A surface that mixes charged groups with greasy patches poses a chemical problem: a binder must cover the nonpolar parts while replacing the water it strips from the polar ones. Here that surface belongs to a YkuS family protein from Bacillota, and the site is made of helices and their neighboring loops. The binder is an antibody Fv. Every structure and outcome below comes from a structural model, plausible but unverified by experiment.

The target sequence is: MERKIAVEDGLAPVKEFLRNKGYQVVGMQSGQQVDGAVVSGMDNNMMDIQNVVIDAPVVNARGKTPQDILQELESKWLH

The starting antibody is: VH: DVQLQESGPSLVKPSQTLSLTCSVTGDSVTRRQWSWIRKFPGNRLEYMGYVSPIGRTFYNPSLKSRISITRDTSKNQYYLDLNSVTTEDTATYYCANDGLEYWGQGTLVTVSA VL: DIVLTQSPATLSVTPGNSVSLSCRASQSVDMFVHWYQQKSHESPRLLIKAASTRMSGIPSRFSGSGSGTDFTLSINSVETEDFGMYFCQQALSTPETFGGGTKLEIK

Predicted complex (target, then binder):
Amino acid sequence: MERKIAVEDGLAPVKEFLRNKGYQVVGMQSGQQVDGAVVSGMDNNMMDIQNVVIDAPVVNARGKTPQDILQELESKWLH
Amino acid sequence: DVQLQESGPSLVKPSQTLSLTCSVTGDSVTRRQWSWIRKFPGNRLEYMGYVSPIGRTFYNPSLKSRISITRDTSKNQYYLDLNSVTTEDTATYYCANDGLEYWGQGTLVTVSA
Amino acid sequence: DIVLTQSPATLSVTPGNSVSLSCRASQSVDMFVHWYQQKSHESPRLLIKAASTRMSGIPSRFSGSGSGTDFTLSINSVETEDFGMYFCQQALSTPETFGGGTKLEIK
Repeated sequence: MERKIAVEDGLAPVKEFLRNKGYQVVGMQSGQQVDGAVVSGMDNNMMDIQNVVIDAPVVNARGKTPQDILQELESKWLH
Repeated sequence: DVQLQESGPSLVKPSQTLSLTCSVTGDSVTRRQWSWIRKFPGNRLEYMGYVSPIGRTFYNPSLKSRISITRDTSKNQYYLDLNSVTTEDTATYYCANDGLEYWGQGTLVTVSA
Repeated sequence: DIVLTQSPATLSVTPGNSVSLSCRASQSVDMFVHWYQQKSHESPRLLIKAASTRMSGIPSRFSGSGSGTDFTLSINSVETEDFGMYFCQQALSTPETFGGGTKLEIK
């Protein structure tokens, strides 16, 4: 079963990268249960996003390549 | 202080399976994506594929069903199997981590009758 | 697959002079190009990630720039230890692909 990742709409290269690696990508407002989330870090609402939409690891994309982001998600999924 | 070391045969006959081992020290084979890359004569590099921390694999479509990447967590090793090799598979093979920051020293594999 | 075209194929330079190496992608890869150095009998060494981020331990004479389709690696005041092959790699689209390399050699 493929893991599902919520990605902020402004991170199109990250969405494409994750889809190409075989992950299901959804928007932050989908209301779906996800295995992880990627946010831009341009907004200070990280806690609100976790409390409302996502009970899963959250990765800040600021200053990171898509590969860095995936590495961080995969690491967090291990514990 | 991550170190990677390739090992395996230097000569493989056409139609056989090329099998290589990467031994990892300084990190766990389960904590990162671990990659195989090869360099052909003439300096052409090809990204072959990886195994992810959660056990998923990605293979370059150019290698199709010929490639398999697996791991053994107890030995902290991961492996490349490339089936049905031809002389076009002659290359130096490298193992590397997910960001290609750490590379093994490379091992030349010649495919020759 | 995204094709990366590196030019020139060979670049002859006298130590102390500055050079620029070009990498052009067949379609946009945003800023996700990496640069590697490979000296004779050595493994590739990551110099620059994401177009412009110099890796720890890499001399400041190396710098990278570009986005979209056109990328440049610059080496200010080339030193004798810098001679060898330089490769670019795109890391946005799967499969990740490499350029054909530029050989930097002593003039």

H: and L: mark the antibody's heavy and light chains, each numbered sequentially, and residues without a prefix belong to the target. Each mutant is built from, and compared with, the reference, meaning the best design so far.

## H:P53I and H:G99L

H:P53, in CDR-H2, rests against E74 and L78, while H:G99, in CDR-H3, makes no lasting contact. What happens with the bulkier side chains of H:P53I and H:G99L?

Predicted binding is improved, and this mutant becomes the reference. H:I53 keeps the proline's partners and adds Q71, while H:L99 only grazes D68. Nearby, H:S52 gains a hydrogen bond to E74, though H:R31 and H:R32 let go of Q71. Fuller coverage of the helix may explain the gain.

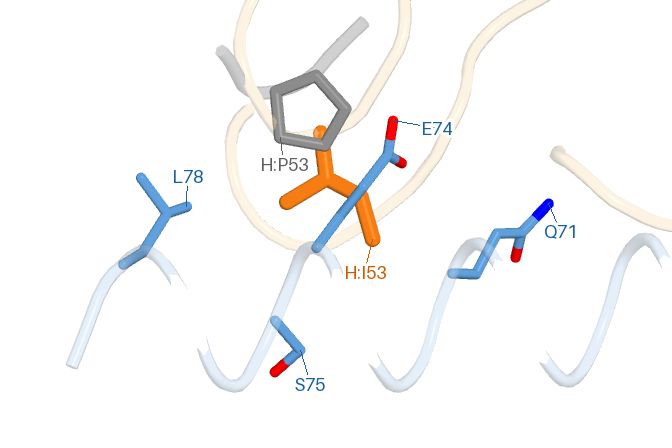
H:P53I beside Q71, E74, S75 and L78, with the old side chain gray, the new one orange and target residues blue. Dashes in these pictures mark polar contacts in a single prediction; the description keeps to bonds found in a majority of the models.

## H:S52R and H:I54L

H:S52 hydrogen bonds to E74, and H:I54 lies against E74, W77 and L78. How does CDR-H2 respond to H:S52R, which offers a positive charge, and H:I54L, which moves a branch?

The predicted loss is large, and the model cannot place the antibody reliably. Arginine may be too long for the serine's space, but there are no trustworthy contacts to check.

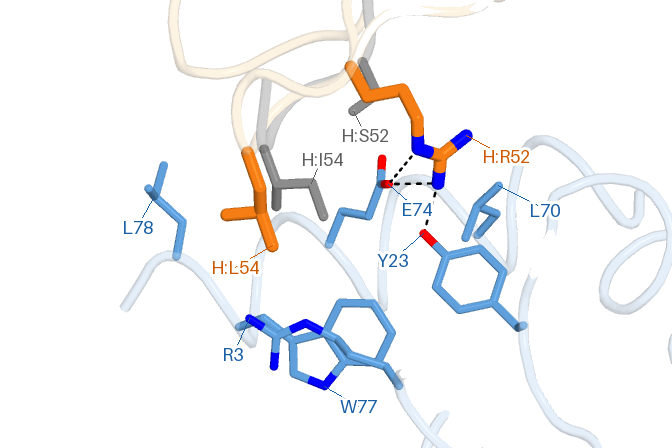
H:S52R and H:I54L with R3, Y23, L70, E74, W77 and L78.

## H:Q33M and H:R56K

H:Q33, in CDR-H1, hydrogen bonds to Q67. H:R56 leans on Y23 and hydrogen bonds to both it and the K21 backbone. What comes of H:Q33M with H:R56K?

The calculation favors the pair, which joins the reference. H:M33 settles against L70 and Q71, and H:K56 against G22 and Y23, both without the old hydrogen bonds. H:I53 and H:I54 gain backbone hydrogen bonds to E74. Methionine plausibly suits the nonpolar L70, although the credit cannot be divided between the mutations.

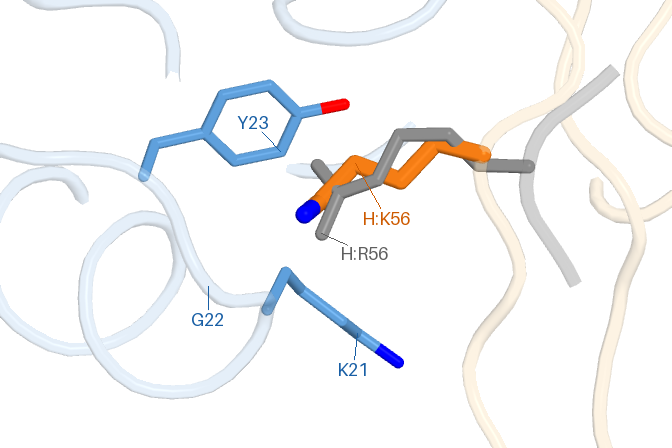
H:R56K near K21, G22 and Y23.

## H:S52D and H:L99F

H:S52 still bonds to E74, and H:L99 now lies against Q67 and Q71. Do an acid and an aromatic ring, H:S52D and H:L99F, suit these places?

The calculation strongly disfavors them and yields no dependable complex. Aspartate would probably repel E74, and the rigid ring may also fit poorly.

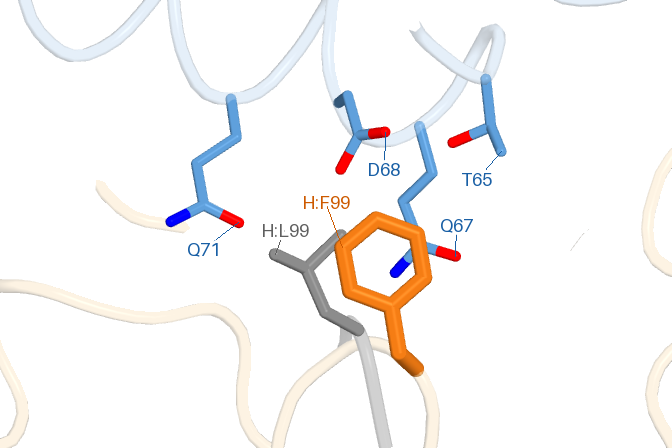
H:L99F near T65, Q67, D68 and Q71.

## L:K49P and L:E96D

The framework residue L:K49 touches T65 and forms a salt bridge with D68. L:E96, in CDR-L3, forms one with K21 and hydrogen bonds to Q67. What follows from L:K49P and L:E96D?

Predicted binding is reduced. Neither new residue holds on to the target, so both salt bridges disappear. Proline has no charge, and aspartate, though still acidic, is probably too short to reach.

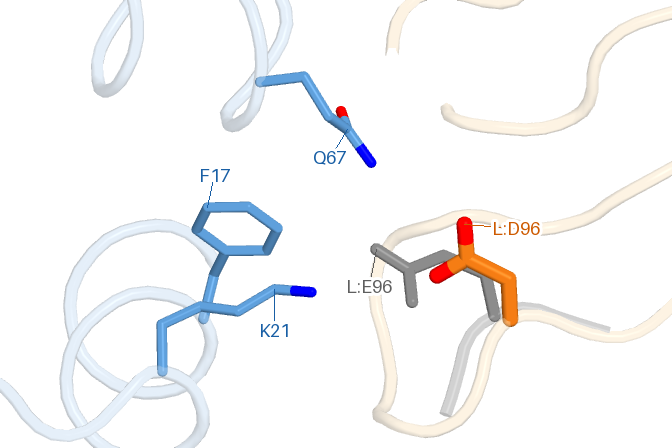
L:E96D near F17, K21 and Q67.

## H:S52A and L:K49R

H:S52A removes the hydroxyl that bonds to E74, and L:K49R changes the base that meets T65 and D68. How much do such small changes matter?

The mutant is far inferior by the score. L:R49 keeps the salt bridge and hydrogen bonds to T65, but H:A52 only brushes E74, and H:I54 loses its backbone bond there. The missing hydroxyl is the likelier cause, though arginine is not tested alone.

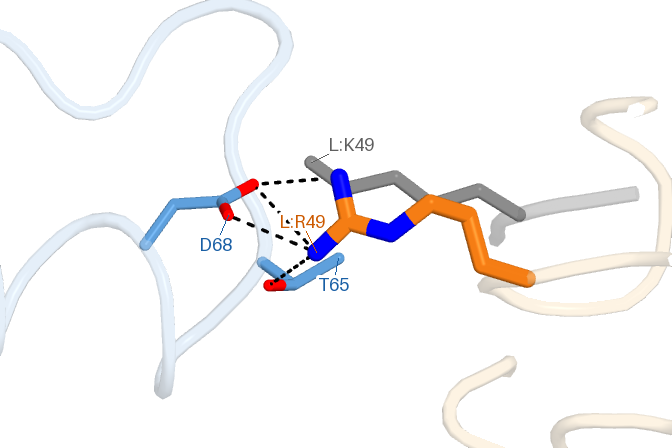
L:K49R beside T65 and D68.

## L:D30T and L:F32D

In CDR-L1, L:D30 skims P13, while L:F32 covers T65 and P66. What if L:D30T and L:F32D move the loop's negative charge to position 32?

The result is a large predicted loss. L:T30 sits closer against P13 and L:D32 hydrogen bonds to Q67, but the ring's contacts are gone. An exposed polar bond probably repays little of that lost nonpolar coverage.

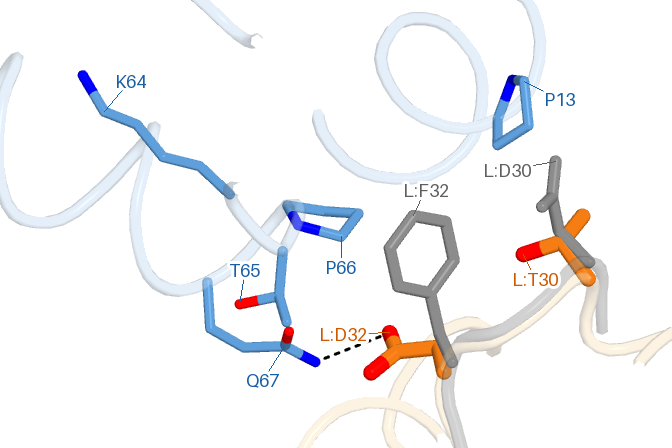
L:D30T and L:F32D with P13, K64, T65, P66 and Q67.

## H:I53A and H:L99Y

H:I53 spans E74, S75 and L78, and H:L99 meets Q67 and Q71. How does shrinking one and enlarging the other, with H:I53A and H:L99Y, work out?

Predicted binding is sharply reduced. H:A53 retains only the backbone hydrogen bond to E74, and H:Y99 hardly reaches Q67. Both positions give up close contact with the helix, so either may be responsible.

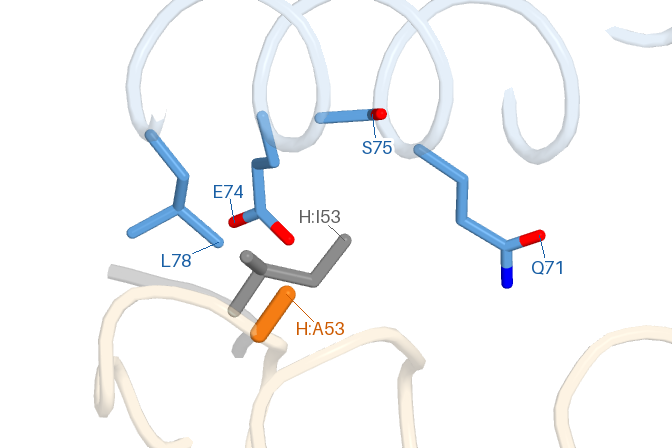
H:I53A near Q71, E74, S75 and L78.

## H:Y50W and L:F32P

H:Y50 rests on K21, and L:F32 on T65 and P66. What do the different rings of H:Y50W and L:F32P bring?

They are heavily disfavored by the calculation. H:W50 still meets K21, but L:P32 makes only glancing contact with Q67, and L:K49 slips off T65. Proline likely leaves the start of this helix uncovered and may also distort the loop.

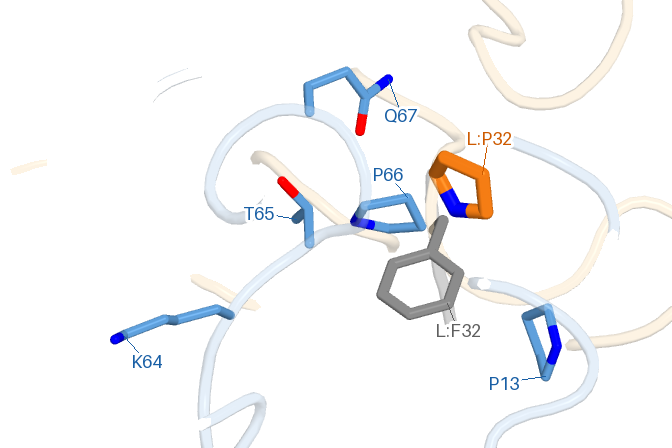
L:F32P with P13, K64, T65, P66 and Q67.

## L:F32Y and L:E96Y

L:F32 lies over T65 and P66, while L:E96 engages K21 and Q67. Can tyrosine serve in both places, as L:F32Y and L:E96Y?

The mutant scores far below the reference, and its placement is uncertain. L:Y96 cannot form the salt bridge with K21, a plausible cost. The effect of the extra hydroxyl at L:32 remains unknown.

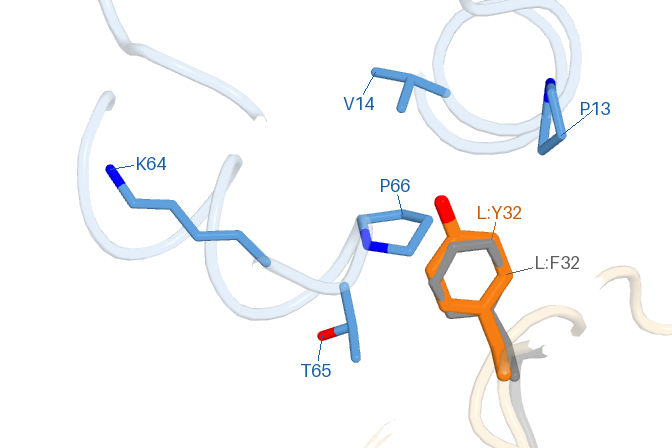
L:F32Y with P13, V14, K64, T65 and P66.

## H:Y50R and L:A50R

H:Y50 contacts K21, and L:A50, in CDR-L2, lightly touches T65. How does the site receive the arginines of H:Y50R and L:A50R?

A large predicted loss follows, with no reliable arrangement of the complex. H:R50 might repel K21, and L:R50 might crowd T65, but both explanations are conjecture.

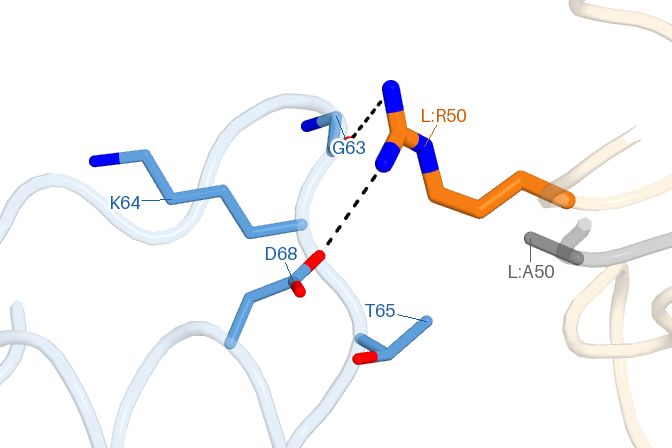
L:A50R near G63, K64, T65 and D68.

## L:F32M and L:K49T

L:F32 and L:K49 both touch T65, with the ring also on P66 and the lysine paired with D68. What is the effect of L:F32M and L:K49T?

Predicted binding drops steeply. L:M32 shifts to P66 and Q67, and L:T49 keeps just a faint contact with T65. L:H34 gains a hydrogen bond to Q67, which apparently cannot offset the lost salt bridge and the looser hold on T65.

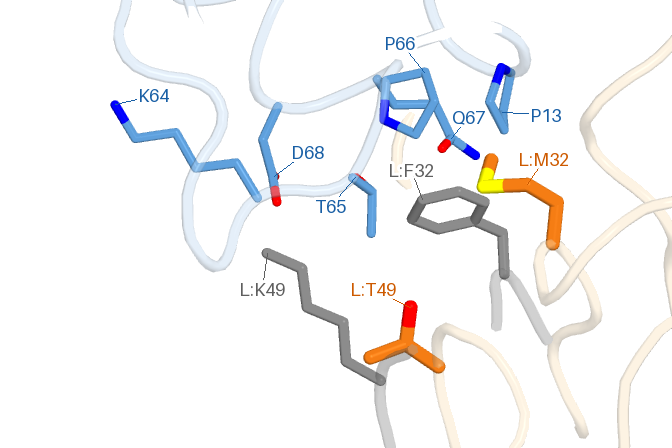
L:F32M and L:K49T with P13, T65, P66, Q67 and D68.

## H:L99W and L:A91V

H:L99 sits against Q67 and Q71, and the backbone of L:A91 hydrogen bonds to Q67. What does added bulk from H:L99W and L:A91V do here?

The mutant is inferior by the score. H:W99 contacts Q67 and D68, hydrogen bonding to the latter, but leaves Q71. L:V91 touches Q67 without the backbone bond. H:I54 also loses its bond to E74, suggesting that the antibody shifts to accommodate the new side chains.

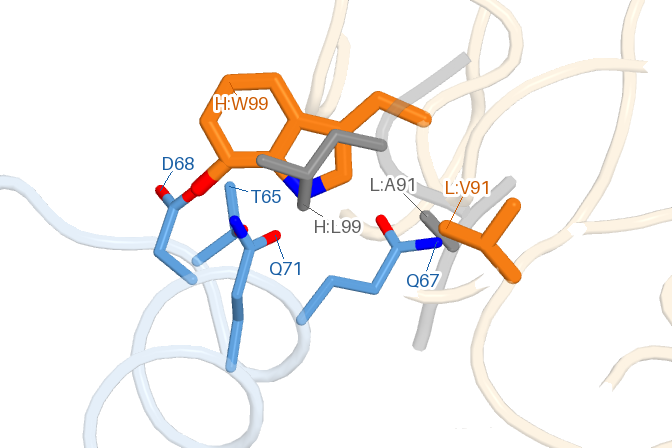
H:L99W and L:A91V with T65, Q67, D68 and Q71.

## H:L99Y and L:T94I

H:L99 contacts Q67 and Q71, and L:T94, in CDR-L3, rests against N20. How does H:L99Y fare when its partner is L:T94I?

The calculation strongly disfavors the pair and finds no convincing binding geometry. Every aromatic tried at H:99 has now accompanied a loss. Since tryptophan, the largest, comes with the mildest, size alone seems an insufficient explanation, and the partner mutations may matter.

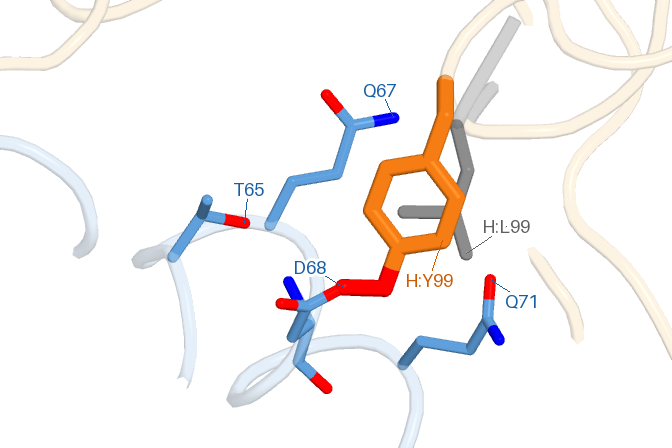
H:L99Y near T65, Q67, D68 and Q71.

## H:D98N and L:L92V

H:D98 only grazes Q67, and L:L92 lies against P13. What results from neutralizing the first with H:D98N and shortening the second with L:L92V?

There is a predicted gain, and the mutant becomes the reference. H:N98 still grazes Q67 and L:V92 still meets P13, so the contacts do not explain it. Removing a negative charge near a helix carrying D68 and E74 could help.

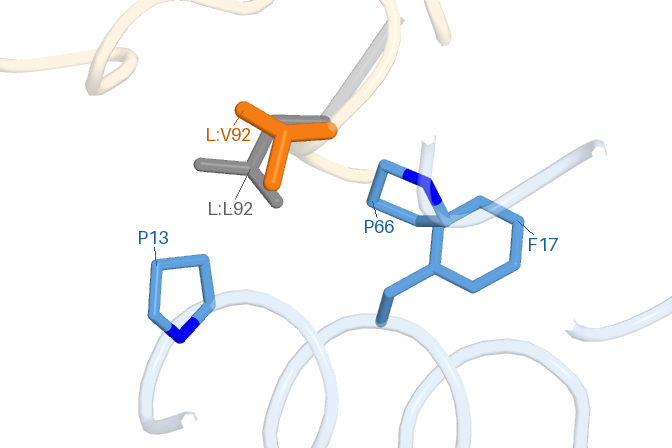
L:L92V beside P13, F17 and P66.

## L:V92L and L:T94E

L:V92 touches P13, and L:T94 touches N20. What happens when L:V92L restores the leucine and L:T94E places an acid near K21?

Predicted binding is greatly reduced. L:L92 stays on P13, and L:E94 leaves N20 for a salt bridge with K21. Meanwhile H:M33 loses L70, H:I54 loses W77 and H:K56 loses G22. Leucine served in earlier references, so suspicion falls on the glutamate, whose new pairing may pull the antibody out of register.

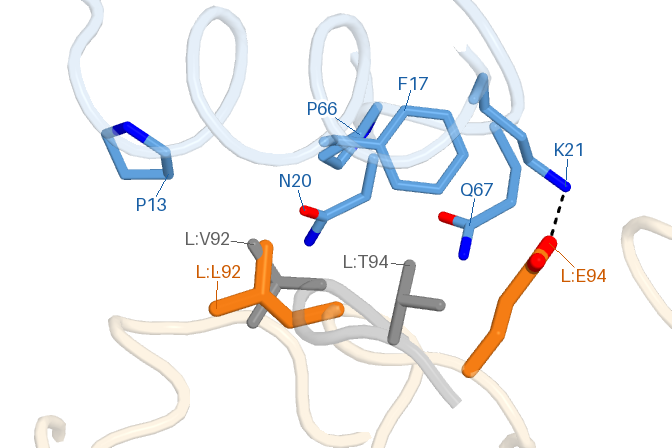
L:V92L and L:T94E with P13, F17, N20, K21, P66 and Q67.

## H:I54R and H:F58L

H:I54 nestles among R3, E74 and W77, with a backbone bond to E74, and H:F58 leans on K21. How does CDR-H2 do with H:I54R and H:F58L?

The mutant is much inferior by the score. H:R54 keeps those contacts and adds a salt bridge with E74, but brings its positive charge close to R3. H:L58 remains on K21, while H:K56 loses G22 and Y23. Repulsion and a displaced loop may outweigh the new ion pair.

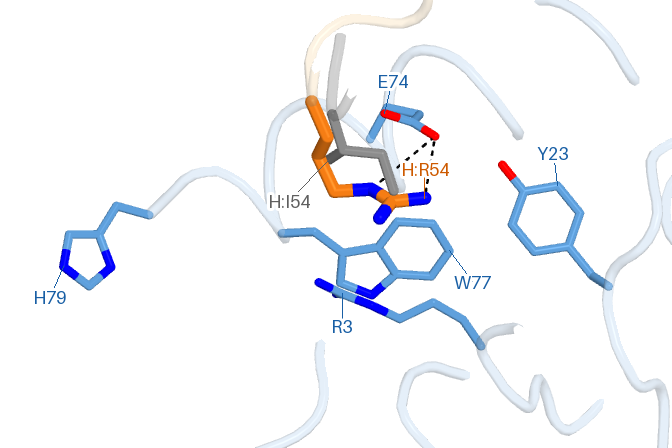
H:I54R with R3, Y23, E74, W77 and H79.

## What the target wants

The best design carries H:Q33M, H:P53I, H:R56K, H:D98N, H:G99L and L:L92V. Its predicted binding is greatly improved over the start, and the modelled interface is moderately confident.

Its sequence is: VH: DVQLQESGPSLVKPSQTLSLTCSVTGDSVTRRMWSWIRKFPGNRLEYMGYVSIIGKTFYNPSLKSRISITRDTSKNQYYLDLNSVTTEDTATYYCANNLLEYWGQGTLVTVSA VL: DIVLTQSPATLSVTPGNSVSLSCRASQSVDMFVHWYQQKSHESPRLLIKAASTRMSGIPSRFSGSGSGTDFTLSINSVETEDFGMYFCQQAVSTPETFGGGTKLEIK

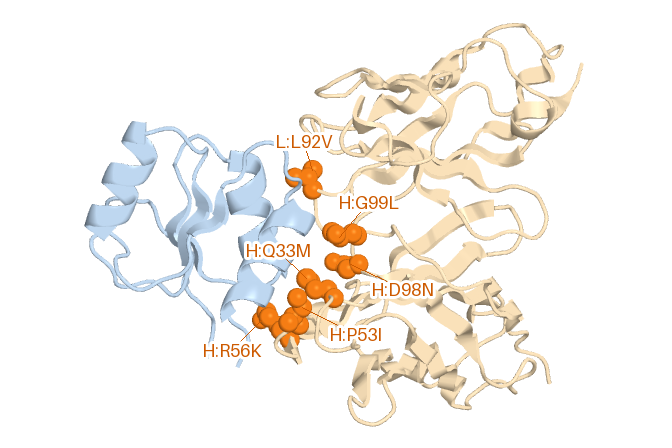
The whole final complex, with the target pale blue, the antibody pale orange and side chains that differ from the start shown as orange spheres.

Because the mutations come in pairs, advice on any single position is an inference. Along the helix from Q67 to L78, the predictions favor nonaromatic, nonpolar side chains: methionine at H:33 against L70, isoleucine at H:53 and H:54 toward L78 and W77, and leucine at H:99 against Q67 and Q71. They also favor phenylalanine at L:32 over T65 and P66, valine at L:92 on P13, and H:Y50 and H:F58 beside K21, with H:K56 along G22 and Y23.

The favored polar contacts depend on reach and position. The small hydroxyl of H:S52 and the adjoining backbone hold E74, L:K49 pairs with D68, L:E96 pairs with K21, and the L:A91 backbone bonds to Q67. Neutral residues are preferred at H:98 and L:94.

The predictions argue against replacing H:S52 or L:F32, putting aromatics at H:99, shortening the salt-bridging side chains, or bringing a positive charge near R3. An extra hydrogen bond or salt bridge is not expected to help when it displaces the contacts around it.